# Fitting a nanobody to a zinc ribbon protein

Covering an oily side chain is usually favorable, while covering a polar one costs energy unless its hydrogen bonds to water are replaced. This site, on a putative zinc ribbon domain-containing protein from Sebaldella, presents both kinds across its helices and loops.

Target: MAEKICQSCAMTLNEEKYHGTNNDGSKNEDYCIFCFKDGDFTYEITMNEMVDKGIDFLKRFGGLNDKNREGIREILNIMYSGLKRWIE

Starting nanobody: QVQLVESGGGLVQAGDSLRLSCAASGRTSSIFTTAWFRQAPGKEREFVAAIFRINGSTYYADSVRGRFTISKDNAKNTVNLRMNSLKSEDTAIYYCAAALAGAFLADAYSDEGIYWGQGTQVTVSS

Modelled complex:
């Protein structure tokens, strides 16, 4: 079966410990523990802000330059726009 | 908890080819991008090439474009860097690095981030 991914940050959810938690402590099926805890998101940002953080990270990581910036932004937009958190 | 181990470095002559491998173990399914960096003596570490999980897109530094190829072998869980037409200025320690999807939110994921290998030496004699 295809592996589940966090519908907020795209982290693979291949073990129960990486699943987020609902407000009653039960396993959340859509989000990882880093994004969703006790029934709420652990951070409040827009999808555009998430994409901007990814760009800033890749700039520090060293893979970003003037020639590839917009291509990388498009990749990030495609990835996030398909996830439940960001569709609405 | 990702471990990265580079291999394939060595001493070669200008014009030769080498293939570096980066073997990943641990929670490798969370890797968003794998990249190669290099550092020559007395210089800052510089980006060489990257490959992204989403669509396999690849990106290269201008100094290696057309000579180096980054690729992924899912069966072996490795990311490879094939280096053709090597020059003396390619001499460096080559590092494999992996970034997890959550690393973009460094404040939210303080213990998830970038993982680095130990490095493998490539020496190109003229």
């Amino acid at each position: 079966m295809a592996e589940k991914i966090c519908q907020s940050c795209a982290m693979t959810l291949n073990e129960e410990k990486y699943h987020g938690t609902n407000n009653d402590g039960s396993k959340n099926e859509d989000y990882c523990i880093f994004c969703f805890k006790d029934g709420d998101f652990t951070y409040e940002i827009t999808m555009n802000e998430m994409v901007d953080k990814g760009i800033d990270f890749l700039k520090r990581f060293g893979g970003l330059n003037d020639k590839n910036r917009e291509g990388i932004r498009e990749i990030l937009n495609i990835m996030y726009s398909g996830l439940k958190r960001w569709i609405e | 908890q990702v471990q990265l181990v580079e291999s394939g470095g060595g001493l070669v002559q200008a014009g030769d080819s080498l293939r570096l491998s980066c073997a990943a173990s641990g929670r490798t399914s969370s890797i968003f991008t794998t990249a190669w960096f290099r550092q020559a003596p007395g210089k800052e570490r510089e980006f060489v090439a990257a490959i992204f999980r989403i669509n396999g897109s690849t990106y290269y530094a201008d100094s290696v474009r057309g000579r180096f190829t980054i690729s992924k072998d899912n069966a072996k869980n490795t990311v490879n860097l094939r280096m053709n037409s090597l020059k003396s200025e390619d001499t460096a320690i080559y590092y494999c690095a992996a970034a997890l999807a959550g690393a973009f939110l460094a404040d939210a994921y303080s213990d998830e981030g970038i993982y680095w290998g130990q490095g493998t030496q490539v020496t190109v004699s003229s």

Every structure and binding outcome here is a prediction, with no measurement behind it. Residues are numbered sequentially along each chain, not by an antibody scheme. All mutations are in the binder, and each variant is compared with the reference, the best design so far. The first reference is the starting nanobody, which has no reliably modelled pose.

## Y109→M + E112→D

Q: Would you predict a stronger or weaker binder from these CDR3 mutations?

A: Neither; it is comparable, so the reference stays. M109 rests against target F34, while D112 finds no steady partner.

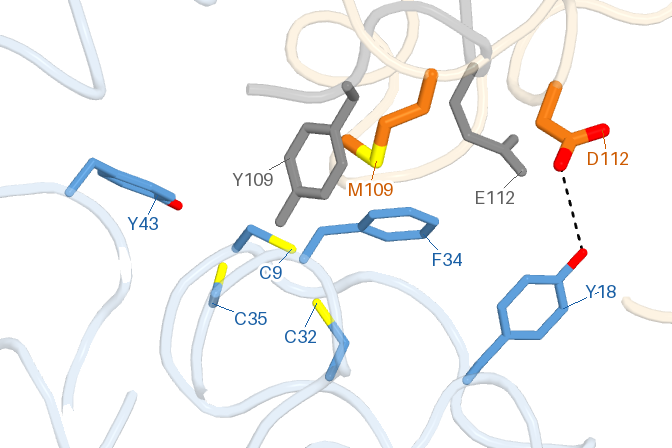
Y109→M + E112→D near target Y18, F34 and Y43, with old side chains gray, new ones orange and target residues blue. The close-ups each come from a single predicted structure, whose polar contacts are dashed; only those that persist from model to model count as bonds in the text.

## F52→L + I54→N

Q: Keep or toss this CDR2 pair?

A: Toss; predicted binding worsens. Both mutations reduce hydrophobic surface, but without a reliable pose no contact explains the loss.

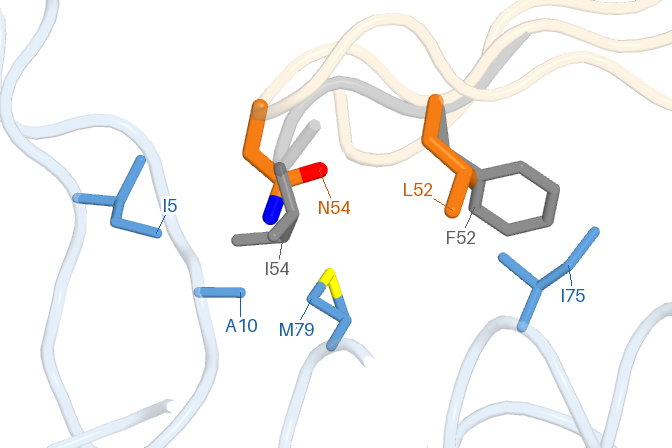
F52→L + I54→N near target I75 and M79, with the old binder overlaid on the new pose.

## S30→K + T33→D

Q: What affinity change is expected from these CDR1 mutations?

A: A decrease. Charges replace small hydroxyl side chains, and the pose remains too uncertain to say why that hurts.

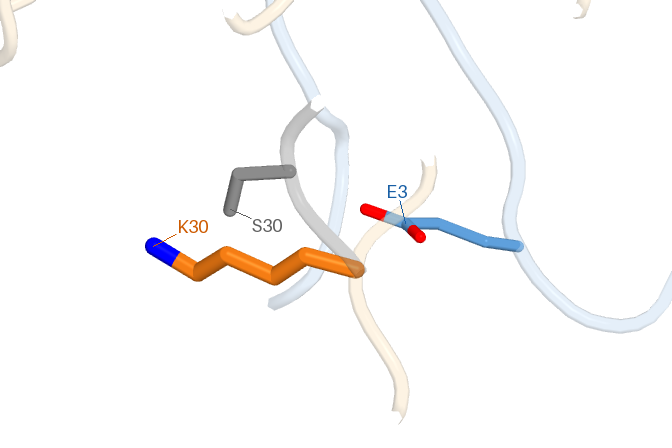
S30→K near target E3, with the old binder overlaid on the new pose.

## S29→V + A97→F

Q: Could these mutations weaken the interaction?

A: Yes, the prediction is weaker. Adding hydrophobic bulk to CDR1 and CDR3 here yields no settled pose to interpret.

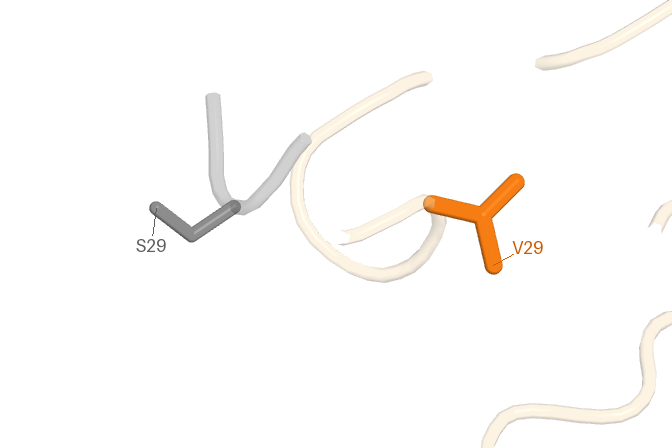
S29→V, with the old binder overlaid on the new pose and no target residue close enough to draw.

## T33→R + F104→W

Q: Should this pair be avoided?

A: No, it greatly boosts predicted binding and becomes the reference. A defined pose emerges. In CDR3, W104 packs against target K53, G54, F57, L76, M79 and Y80, and hydrogen-bonds to Y80. In CDR1, R33 lies against target L58 and hydrogen-bonds to the backbone of target G62.

Both side chains combine a sizeable packing surface with a hydrogen-bond donor, which plausibly suits an oily surface with scattered acceptors. Because they arrive together, they share the credit.

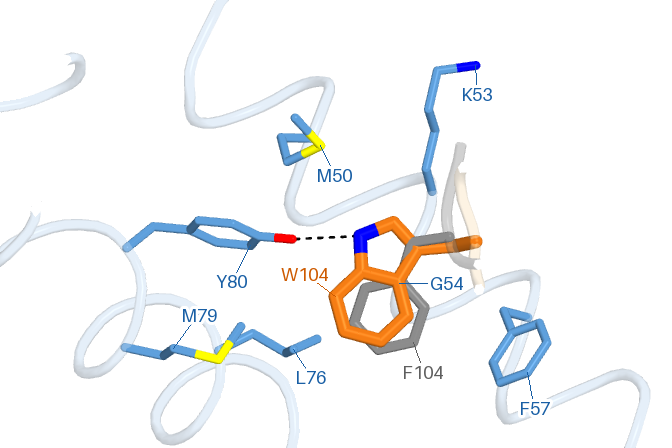
F104→W among target K53, G54, F57, L76, M79 and Y80.

## Y59→I + A101→W

Q: Would you expect stronger or weaker binding?

A: Weaker, so the reference stands. In CDR2, I59 keeps tyrosine's contacts with target N68 and I72 but misses I75. In CDR3, W101 adds target L76 and M79 to alanine's contact with A10. However, binder F32 trades target I75 and M79 for L58, and W104 also leaves M79. The new ring may be displacing its neighbors.

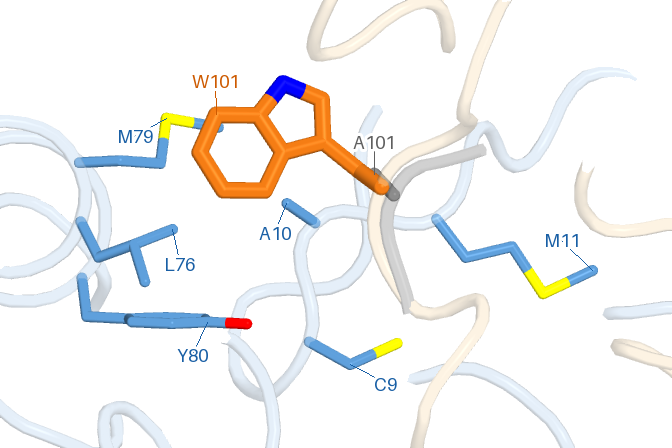
A101→W near target A10, L76 and M79.

## R33→H + W104→E

Q: Keep or toss these substitutions?

A: Toss; predicted binding falls sharply and the pose becomes unreliable. Histidine lacks the reach arginine has toward target G62, and glutamate would put a charge where tryptophan meets target F57 and L76. Either could be responsible.

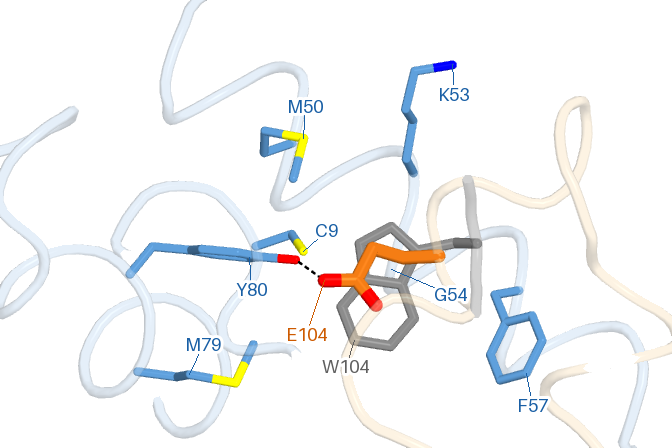
W104→E near target K53, F57, M79 and Y80.

## L105→V + A108→G

Q: What affinity change is expected from this CDR3 pair?

A: An increase, making this the reference. L105 contacts target Y43, M50 and K53, whereas V105 contacts C9 and M50. G108 gives up alanine's contact with target F34. Smaller side chains may let the loop settle more comfortably, though the contacts alone do not explain the gain.

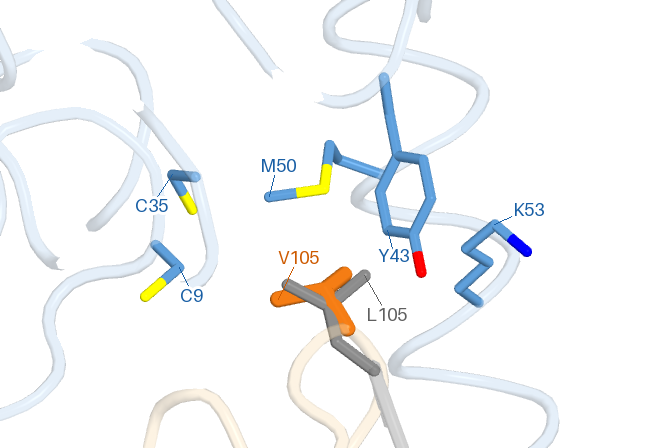
L105→V near target C9, Y43, M50 and K53.

## S29→K + S30→N + A101→P

Q: Could these mutations weaken the interaction?

A: Unlikely; they should strengthen it, and all are carried forward. Where S30 hydrogen-bonds only with target T12, N30 bridges T12 and the backbone of target A10. P101 keeps target A10, adds M79 and may stiffen CDR3. Binder A106 also picks up target Y43.

The gain comes despite losses: K29 only grazes target M1 and E3, where serine hydrogen-bonded to E3, and W104 stops packing against target Y80.

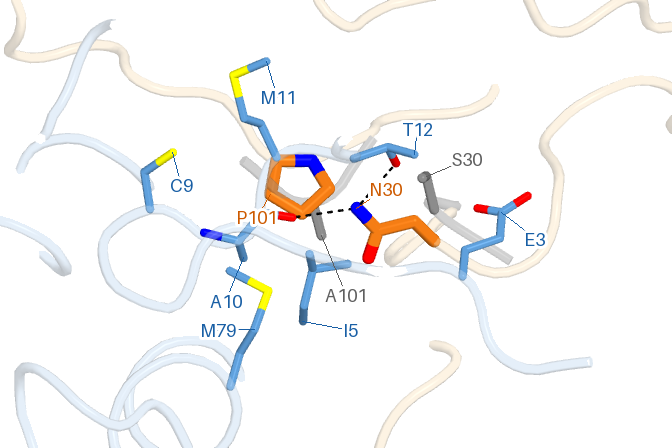
S30→N + A101→P near target A10, T12 and M79, with the old binder overlaid on the new pose.

## F32→I + Y59→W + Y109→M

Q: Should this combination be avoided?

A: Yes, predicted binding drops steeply and no dependable pose remains. In the reference, F32 covers target L58, L76 and M79, Y59 meets target N68 and I72, and Y109 meets target M11 and F34. Reshaping these aromatic contacts probably spoils the fit, but no single culprit can be named.

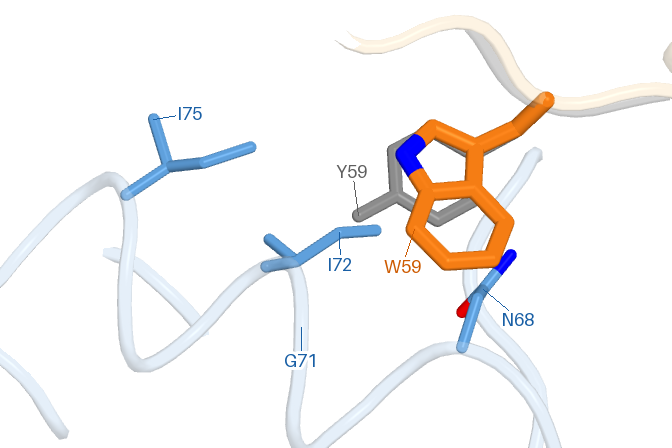
Y59→W near target N68, I72 and I75, with the variant overlaid on the earlier pose.

## E112→D + I114→V

Q: Would you predict a stronger or weaker binder from these CDR3 mutations?

A: Stronger, and it becomes the reference. E112 has no steady partner, but the shorter D112 hydrogen-bonds to target T12. V114 retains isoleucine's packing against target F57 and F61, while binder A106 loses target Y43. The new bond may help, although D112 made no such bond in the first variant, so it seems to depend on the surrounding design.

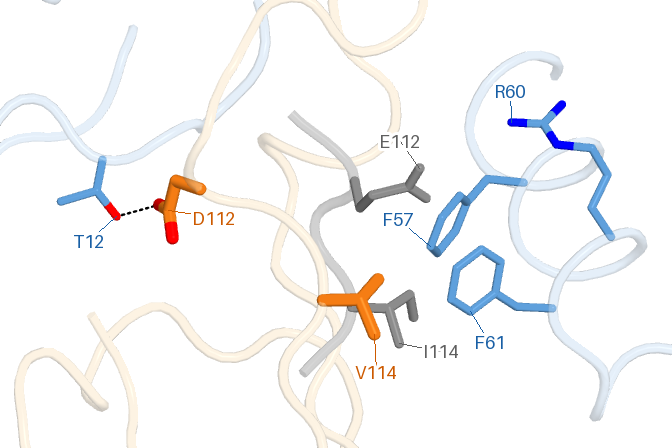
E112→D + I114→V near target T12, F57 and F61.

## K29→S + F32→L

Q: Keep or toss this CDR1 pair?

A: Toss; predicted binding worsens. Either residue at 29 only brushes target E3. The clearer difference is that F32 packs against target I75, L76 and M79, which leucine scarcely reaches. New contacts from F52 to target L58 and from W104 to target M79 apparently cannot compensate.

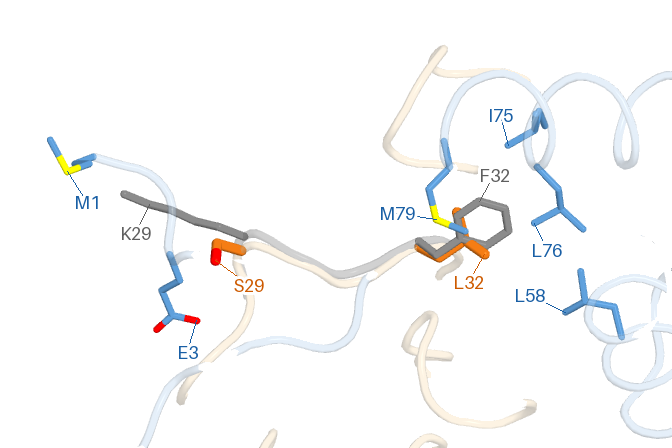
K29→S + F32→L near target E3, I75, L76 and M79.

## W104→F + V114→I

Q: What affinity change is expected from these reversions?

A: A large decrease, so both are discarded. F104 keeps target G54 and F57 but loses K53, L76 and the hydrogen bond to Y80, having a smaller ring and no NH. Binder A106 also loses target F34. Since I114 has the same partners as valine, position 104 is the likelier cause.

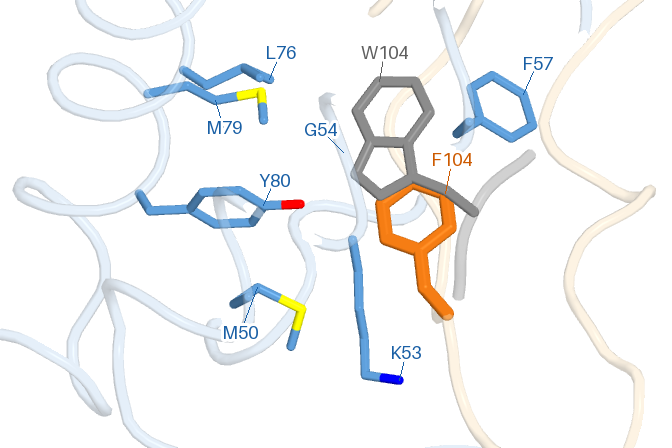
W104→F among target K53, G54, F57, L76 and Y80.

## R27→K + F52→W

Q: Could these mutations weaken the interaction?

A: Yes, the prediction is far weaker, and the reference stays. In CDR1, K27 only skims target N14, against which arginine packs. W52 adds target L58 to I72 and I75, and R33 and W104 gain contacts too. But F32 loses target I75 and L76, and N30 loses its bond to target A10. The larger ring may push CDR1 out of place.

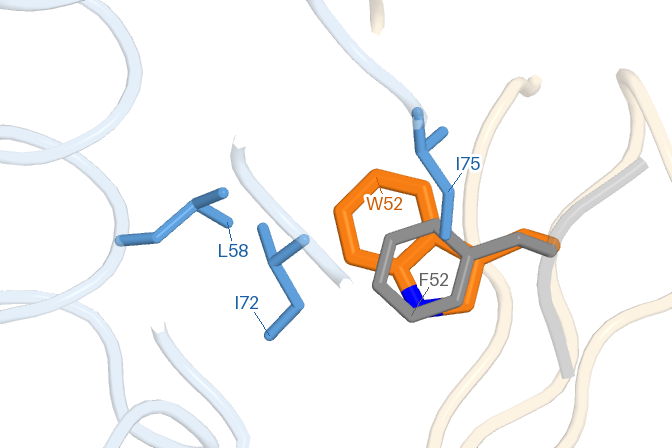
F52→W near target L58, I72 and I75.

## T28→R + K29→N

Q: Should this CDR1 pair be avoided?

A: Yes, predicted binding drops heavily. Both positions only graze target E3 before and after, with R28 also brushing target M1. Neighboring N30, however, loses its hydrogen bond to target T12, suggesting that peripheral residues help position the loop.

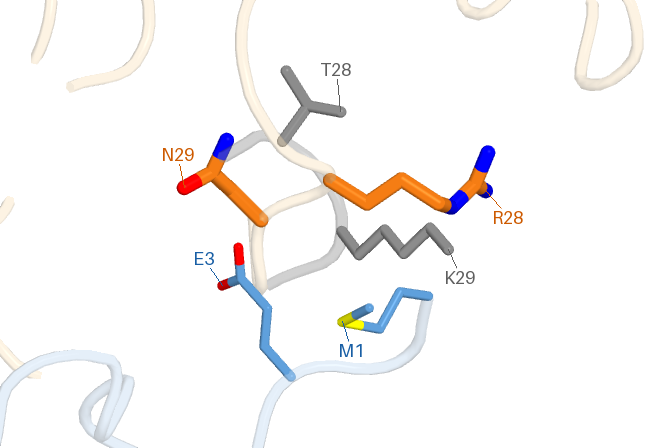
T28→R + K29→N near target M1 and E3.

## K29→S + N30→S + F52→L

Q: Would you expect stronger or weaker binding?

A: Much weaker, with no trustworthy pose, so the reference holds. K29 has little contact to lose. Serine may be too short to bridge target A10 and T12 as N30 does, and leucine offers target I72 and I75 less surface than F52.

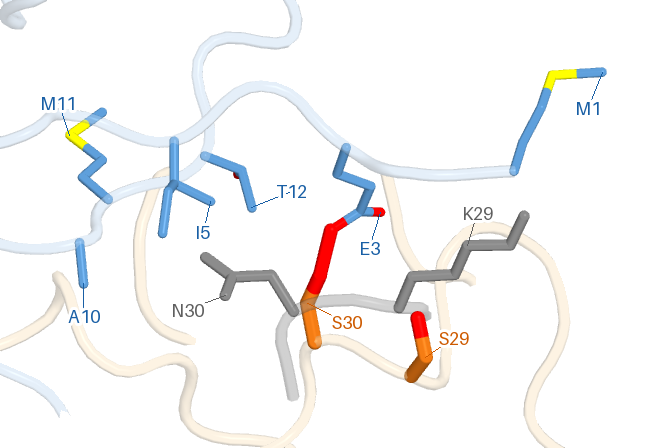
K29→S + N30→S near target E3, A10 and T12.

## A99→W + P101→Y

Q: Keep or toss this CDR3 pair?

A: Toss; predicted binding is far worse. A99 only grazes target F57, whereas W99 packs against F57, L58 and F61. Y101 adds target M11 to proline's A10 and M79. Yet N30 loses its bonds to target A10 and T12, and R27 trades packing on target N14 for hydrogen bonds to T12 and N14. The added bulk seems to rearrange CDR1 at a net cost.

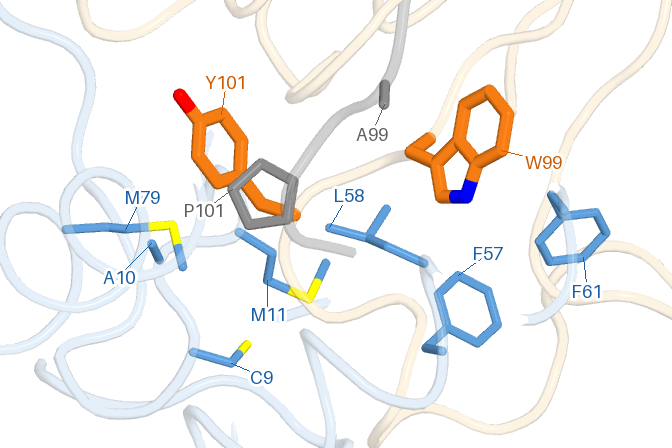
A99→W + P101→Y near target A10, M11, F57, L58, F61 and M79.

## What this target wants

The best design carries S29→K + S30→N + T33→R + A101→P + F104→W + L105→V + A108→G + E112→D + I114→V. It has a confidently modelled interface and is predicted to bind far better than the start.

Final nanobody: QVQLVESGGGLVQAGDSLRLSCAASGRTKNIFRTAWFRQAPGKEREFVAAIFRINGSTYYADSVRGRFTISKDNAKNTVNLRMNSLKSEDTAIYYCAAALPGAWVADGYSDDGVYWGQGTQVTVSS

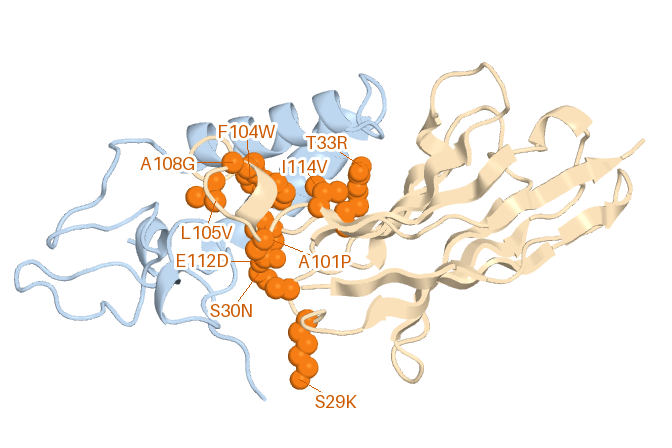
The final complex, with the target pale blue, the binder pale orange and side chains that differ from the start as orange spheres.

On the target's helices, the predictions favor well-fitted aromatics. Binder W104 packs against target K53, G54, F57 and L76 and hydrogen-bonds to Y80, while binder F32, F52 and Y59 cover the stretch from target N68 to M79. Binder V114 and framework residues F37 and W116 meet target F61.

On the target's loops, they favor polar side chains of suitable reach: binder R33 to the backbone of target G62, N30 to target A10 and T12, and D112 to target T12. Binder D111 also bonds to target Y18, and framework D62 forms a salt bridge with target K67, though neither is varied.

The predictions also favor compact residues at binder positions 99, 101, 105 and 108. They argue against replacing W104, shrinking F32, resizing F52, or adding large rings at 99 and 101, with the caveat that every mutation is tested alongside others. Above all, they disfavor new contacts gained at the expense of those made by F32 and N30.